User: The target is a DUF2087 domain-containing protein from Dermacoccaceae.

Target sequence: MTTPLERIVRREPRLATFVHDGRLTRIPRRPAVAAKLYAATAAELTPEVTMSETEINNLLRPIWSDVSTLRRALVDHGHLRRSADGSRYERSDSTGG

Starting nanobody: QVQLQESGGGLVQPGGSLRLSCAASGSISGISTMGWYRQAPGKQRELVAAILIGGSANYADSVKGRFTISRDNAKNTVYLQMNSLKPEDTAVYYCTAREFFSLDKYWGQGTQVTVSS

Predicted structure:
Amino acid sequence: MTTPLERIVRREPRLATFVHDGRLTRIPRRPAVAAKLYAATAAELTPEVTMSETEINNLLRPIWSDVSTLRRALVDHGHLRRSADGSRYERSDSTGG
Amino acid sequence: QVQLQESGGGLVQPGGSLRLSCAASGSISGISTMGWYRQAPGKQRELVAAILIGGSANYADSVKGRFTISRDNAKNTVYLQMNSLKPEDTAVYYCTAREFFSLDKYWGQGTQVTVSS
Repeated sequence: MTTPLERIVRREPRLATFVHDGRLTRIPRRPAVAAKLYAATAAELTPEVTMSETEINNLLRPIWSDVSTLRRALVDHGHLRRSADGSRYERSDSTGG
Repeated sequence: QVQLQESGGGLVQPGGSLRLSCAASGSISGISTMGWYRQAPGKQRELVAAILIGGSANYADSVKGRFTISRDNAKNTVYLQMNSLKPEDTAVYYCTAREFFSLDKYWGQGTQVTVSS
């Protein structure tokens, strides 16, 4: 079984330079490269599925250990929408239309 | 509530093309997915194509390479470009929309597409 990070790098080979021993060593500092990481990460999420914060954290943990930072980045970049009460998340892919 | 209005259906010869449009109106700030289903006589309604607000799309295998879904978020309108039409594409085509965090879809009234002589 391929890991989520392996699938992410397959989608975006440029990210391979940030992966060592099957682990992401850092979030890319360049915004354009970080944006590619976020888009490739979001592609791992099933469309039209509503997730609790715990469920989304469990899906992101294999990708990056600071799950709250990654989750917030996905929301800020429009890949994930957070419900008004903050309890639910869903894939949106709303970046740049 | 969201209202959906389809247009662009009609009669076309095999190998021809049609472009379906569907405009959403009403309380539309929370639409996550728009799409098209179709139903031929005596068959179950089936997904044709769906598109997320950010442009990610998926298609039924029977239409891949021939149909293209697109979306204009400023106009709250979804389009289905249907090329290389075949008699088996004959059906009523329904526009759909789904709000974020909803289990249900809104449905249009449907538009007839007939591919024949």

Advisor: All structures and binding outcomes here are computed predictions, with nothing measured experimentally.

User: Numbering sequentially along each chain, what does changing the binder's phenylalanine 101 to asparagine do?

Advisor: Predicted affinity is lower. Phe101, in CDR3, lies against target Arg81, Arg82, Ser83, Arg88, Tyr89 and Glu90, with a backbone hydrogen bond to Glu90. The variant cannot be placed reliably; a small amide probably cannot replace that broad ring. The starting design remains the incumbent.

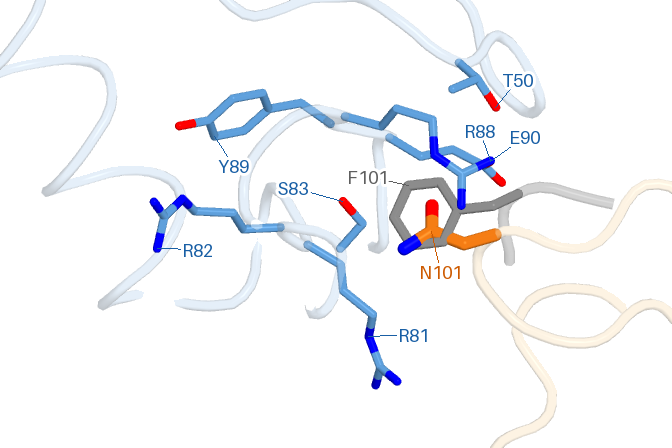
Phenylalanine 101 to asparagine, overlaid on the earlier pose near target Arg81 and Glu90, with the old side chain gray, the new orange and target residues blue. Here and below, any dashes link polar atoms that lie close in one sampled model; the discussion ignores those that don't recur across predictions.

User: What about glycine 55 to phenylalanine with lysine 105 to leucine?

Advisor: The modelled interaction gets weaker. Gly55 in CDR2 only grazes target Asp93, as Lys105 in CDR3 does target Glu48. The new pose is uncertain, so the cause is unclear, and both substitutions are dropped.

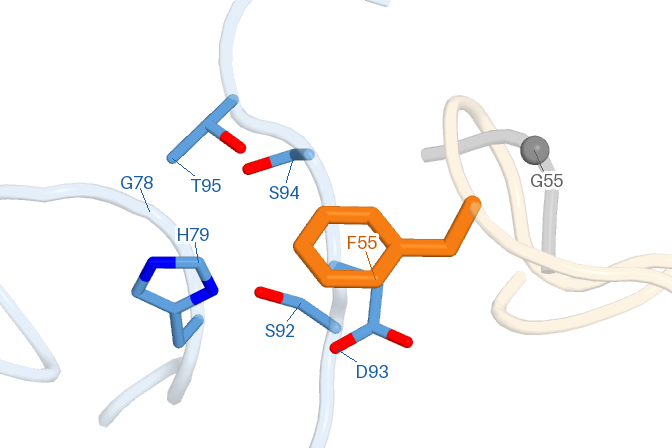
Glycine 55 to phenylalanine, overlaid on the earlier pose near target Asp93 and Ser94.

User: And serine 102 to alanine, in CDR3?

Advisor: This variant is superior by the score and becomes the incumbent. Ser102 has no consistent partner, while alanine brushes target Thr50. Binder Arg98 gains contact with target Val49, and Phe101 loses target Tyr89. These shifts do not clearly explain the gain.

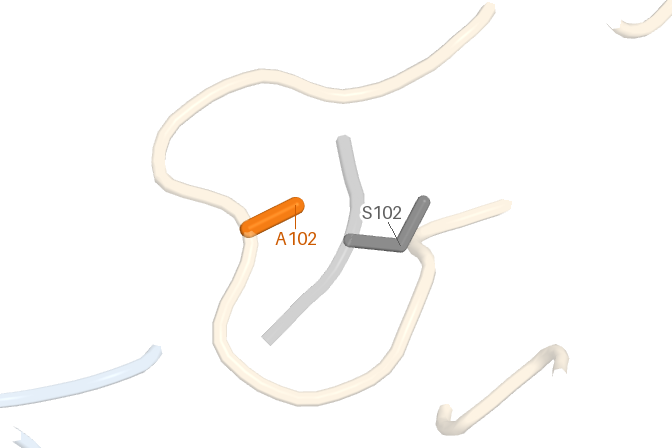
Serine 102 to alanine, with no target residue close enough to draw.

User: How do leucine 52 to valine and phenylalanine 101 to histidine fare?

Advisor: Expect a much weaker binder, so the incumbent stays. Leu52 in CDR2 rests against target Pro47, Arg91, Ser92 and Asp93. Both replacements shrink well-buttressed side chains, and no dependable pose emerges. Either could be responsible.

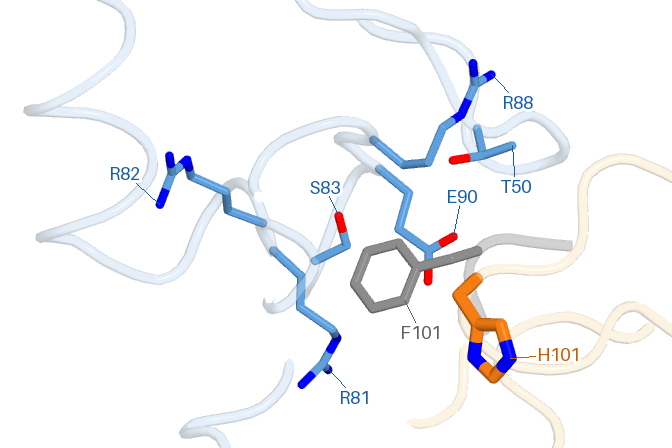
Phenylalanine 101 to histidine, overlaid on the earlier pose near target Arg81 and Glu90.

User: Try glycine 54 to alanine with leucine 103 to isoleucine.

Advisor: Predicted affinity is higher, and both carry forward. Ala54 in CDR2 keeps the backbone hydrogen bond to target Asp93 and now nestles against it. Residue 103 in CDR3 remains peripheral, skimming target Thr50. Binder Ile53 gains a backbone bond to Asp93, while Tyr37 and Ala50 meet target Glu48 as Thr33 loses its packing there. A snugger CDR2 may help, though neither substitution is isolated.

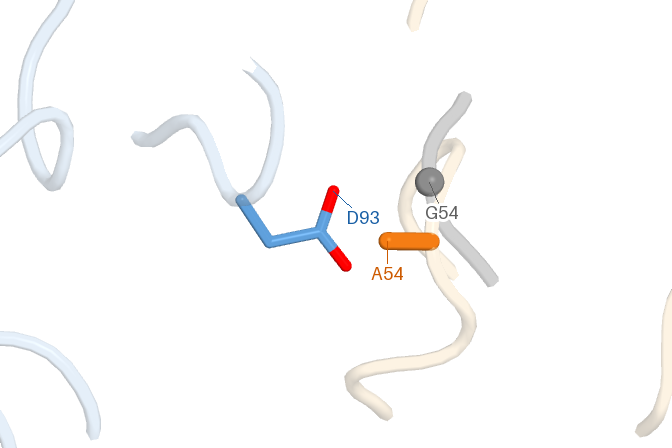
Glycine 54 to alanine beside target Asp93.

User: What of alanine 50 to valine with phenylalanine 101 to leucine?

Advisor: The pair is far inferior by the score and is discarded. Val50 in CDR2 touches target Pro47 and Glu48, as alanine does. Leu101 keeps the backbone bond to target Glu90 but misses Arg81 and Arg82, and binder Thr33 loses target Pro47. Shorter reach at 101 plausibly contributes.

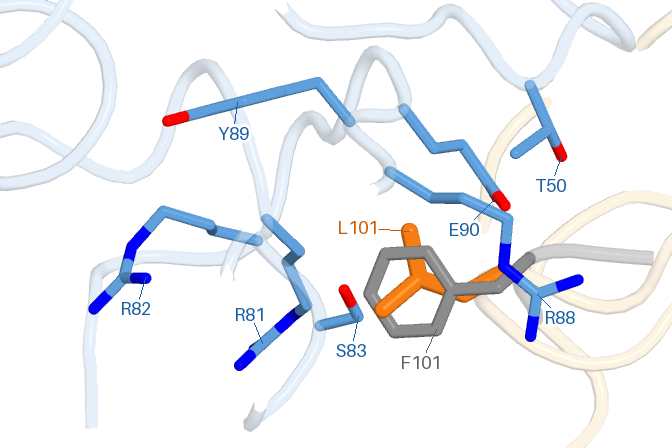
Phenylalanine 101 to leucine near target Arg81, Arg82 and Glu90.

User: And alanine 50 to arginine alone?

Advisor: It is predicted to impair binding severely, leaving the incumbent in place. Arg50 forms a salt bridge with target Glu48 but gives up Pro47. Binder Thr33 also loses Pro47, and Tyr37 its hydrogen bond to Glu48. A long, charged side chain may fit poorly here despite the favorable pairing.

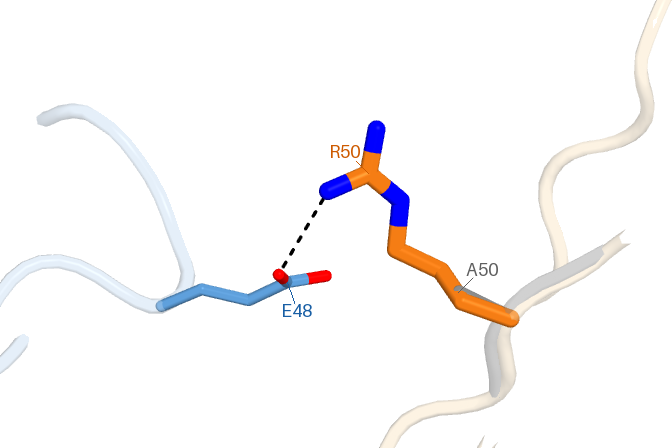
Alanine 50 to arginine beside target Glu48, with the old binder overlaid on the new pose.

User: How about alanine 50 to leucine with aspartate 104 to serine?

Advisor: The modelled interaction gets stronger, making this the incumbent. Leu50 retains target Pro47 and Glu48, and binder Phe100 and Phe101 gain target Ser92 and Tyr89, respectively. The Thr33 and Tyr37 losses seen with arginine recur, so they seem tolerable. Leucine may fill the space better, but CDR3 residue 104, without a lasting contact in either form, could help by shedding negative charge.

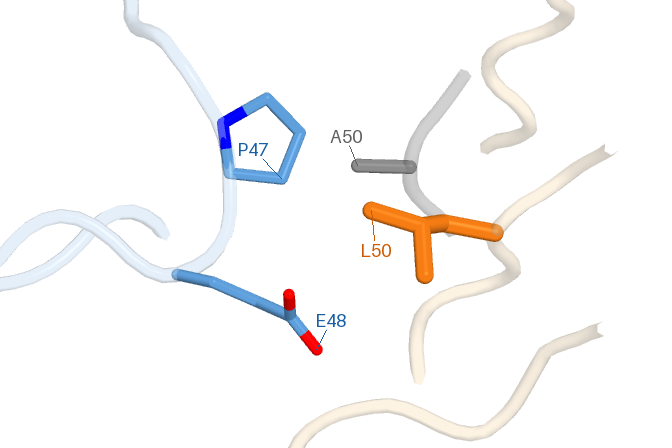
Alanine 50 to leucine beside target Pro47 and Glu48.

User: What happens with threonine 33 to lysine and serine 56 to leucine?

Advisor: Predicted affinity is much lower, so neither is kept. Lys33 in CDR1 adds a salt bridge to the existing contact with target Glu48. However, Leu56 in CDR2 forfeits serine's backbone and side-chain hydrogen bonds to target Asp93, and binder Leu52 slips off target Arg91 and Ser92. Those losses may outweigh the bridge.

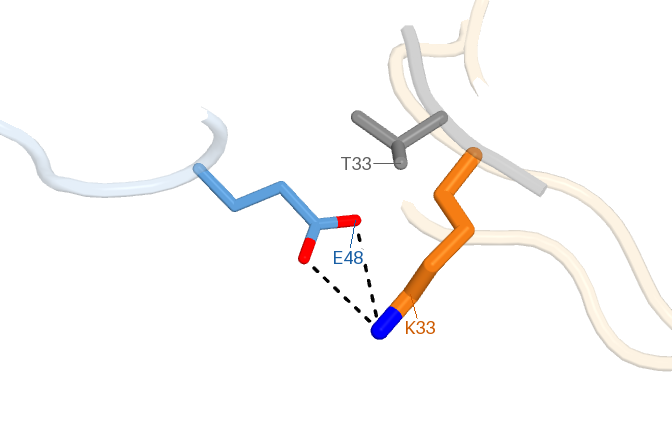
Threonine 33 to lysine beside target Glu48.

User: And isoleucine 53 to asparagine with glutamate 99 to arginine?

Advisor: This is expected to be a stronger binder and takes over as incumbent. Asn53 in CDR2 keeps the backbone bond to target Asp93 but loses isoleucine's contact with Ser94. CDR3 residue 99 has no stable partner before or after. Contacts leave the gain unexplained, although the charge reversal might suit this site's acidic residues.

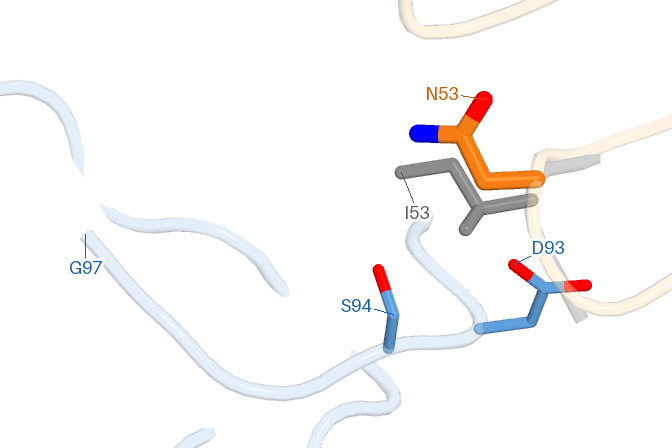
Isoleucine 53 to asparagine near target Asp93 and Ser94.

User: What about serine 32 to aspartate with phenylalanine 101 to threonine?

Advisor: The modelled interaction gets far weaker, and the incumbent stands. Ser32 in CDR1 just reaches target Glu90, which aspartate might repel, while threonine removes the ring at 101. With no trustworthy pose, both explanations are tentative.

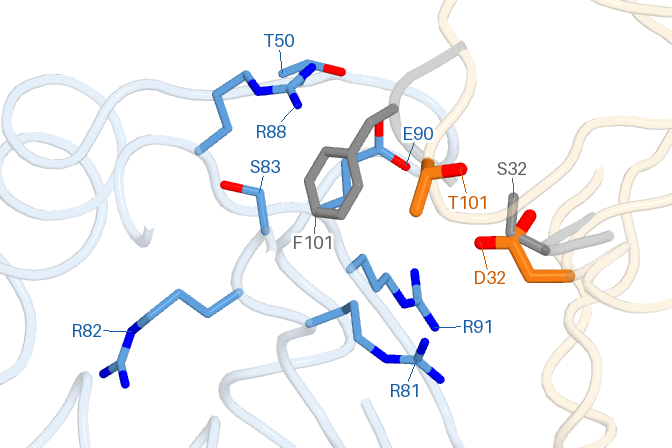
Phenylalanine 101 to threonine and serine 32 to aspartate, overlaid on the earlier pose near target Arg81 and Glu90.

User: Consider glycine 55 to valine with phenylalanine 101 to leucine.

Advisor: This variant is inferior by the score and is set aside. Val55 preserves the backbone bond that glycine now makes to target Asp93. Leu101 loses target Arg81, Arg82 and Tyr89. Binder Phe100 shifts from target Ser92 toward Arg82, Ser83 and Glu90, apparently without compensating.

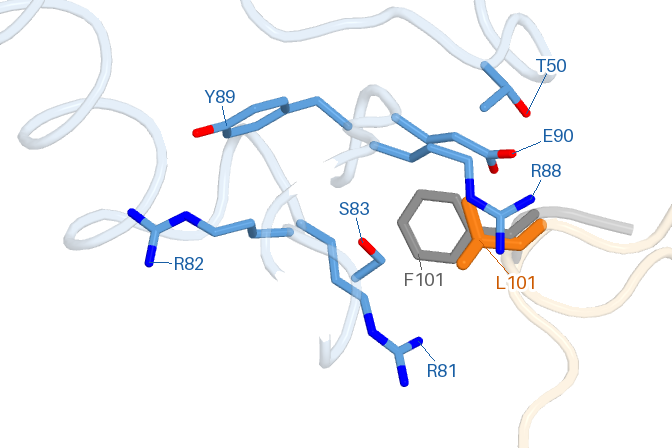
Phenylalanine 101 to leucine near target Arg81, Arg82 and Tyr89.

User: How do serine 56 to glycine and phenylalanine 101 to tyrosine compare?

Advisor: They are predicted to impair binding greatly, so the incumbent holds. Glycine lacks the hydroxyl that bonds to target Asp93, and tyrosine adds one to a closely surrounded ring. The pose is unresolved, and their effects cannot be separated.

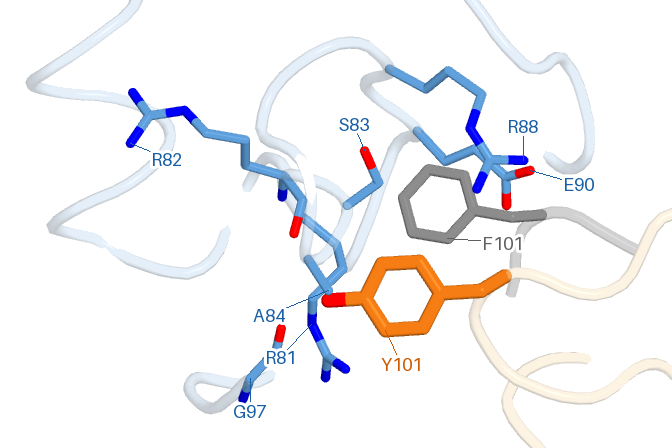
Phenylalanine 101 to tyrosine, overlaid on the earlier pose near target Arg81, Ser83 and Glu90.

User: And asparagine 58 to lysine, in CDR2?

Advisor: Predicted affinity is about the same, and Asn58 stays. Lysine still touches target Pro47 but loses the hydrogen bond to Arg91, while binder Leu50 loses Pro47. Neither contact appears essential.

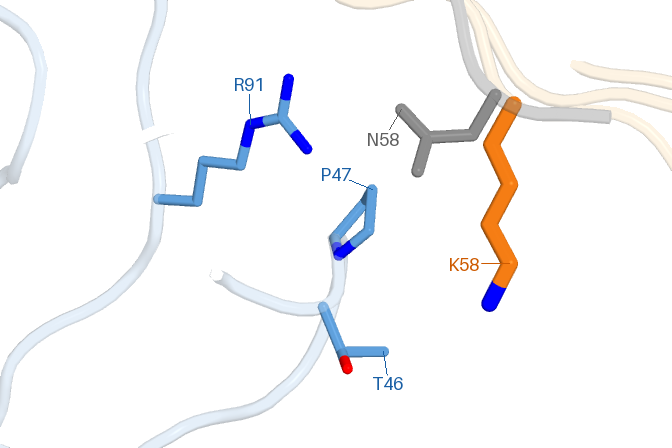
Asparagine 58 to lysine near target Pro47 and Arg91.

User: What of asparagine 53 to histidine with phenylalanine 100 to arginine?

Advisor: A much weaker binder is expected, and both are rejected. Asn53 bonds to target Asp93 through its backbone, while Phe100 in CDR3 leans on target Arg81 and Ser92. Arginine could repel Arg81, but the variant's placement is too uncertain to tell.

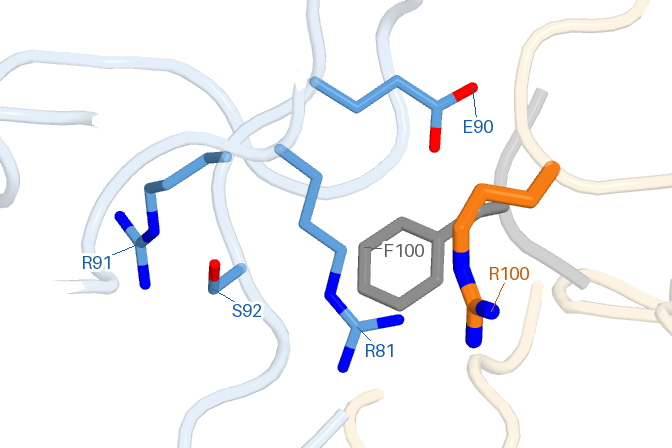
Phenylalanine 100 to arginine near target Arg81 and Ser92.

User: And glycine 55 to arginine with phenylalanine 101 to tryptophan?

Advisor: The modelled interaction gets weaker, so the incumbent survives. Trp101 retains phenylalanine's contacts and adds target Thr50. Arg55, however, loses the backbone bond to target Asp93, and binder Asn58 and Leu50 lose their links to target Arg91 and Pro47. A disturbed CDR2 is a plausible cause, though tryptophan may contribute.

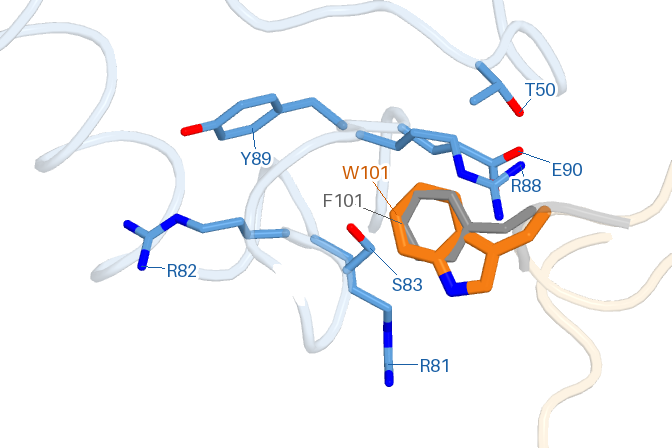
Phenylalanine 101 to tryptophan near target Thr50, Arg81 and Glu90.

User: Which design is best overall, and what does this target want?

Advisor: The best carries Leu50, Asn53, Ala54, Arg99, Ala102, Ile103 and Ser104. It is far superior to the start by the score, with a confidently modelled interface.

Final nanobody: QVQLQESGGGLVQPGGSLRLSCAASGSISGISTMGWYRQAPGKQRELVALILNAGSANYADSVKGRFTISRDNAKNTVYLQMNSLKPEDTAVYYCTARRFFAISKYWGQGTQVTVSS

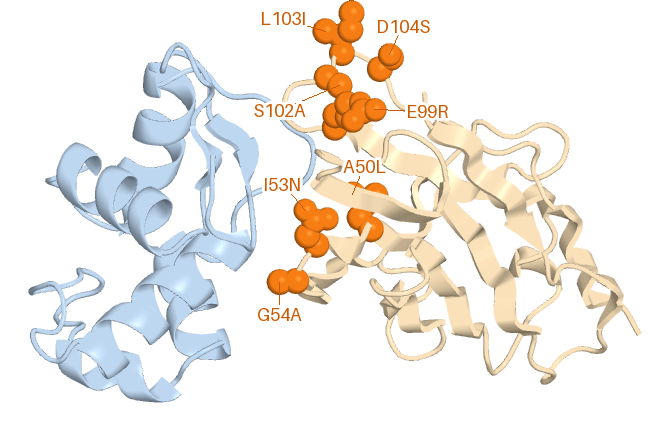
The final complex, with the target pale blue, the binder pale orange and side chains differing from the start as orange spheres.

The predictions favor binder Phe101 spread across target Arg81 to Ser83 and Arg88 to Glu90, with Phe100 alongside. Every variant replacing Phe101 fares worse, though only asparagine is tried alone.

In CDR2, they favor nonpolar leucines at 50 and 52 against target Pro47, and backbone hydrogen bonds from residues 53 to 56 around target Asp93, supported by small Ala54, Gly55 and the Ser56 hydroxyl. Binder Arg98 and Lys105 supply positive charges to target Glu90 and Glu48, respectively, while Thr33 hydrogen-bonds to Glu48. Position 58 tolerates asparagine or lysine.

They argue against arginine at 50 and, less certainly because the substitutions are paired, against bulk at 55, losing the hydroxyl at 56, lysine at 33 or arginine at 100. A new salt bridge is no guarantee of higher predicted affinity when neighboring contacts give way.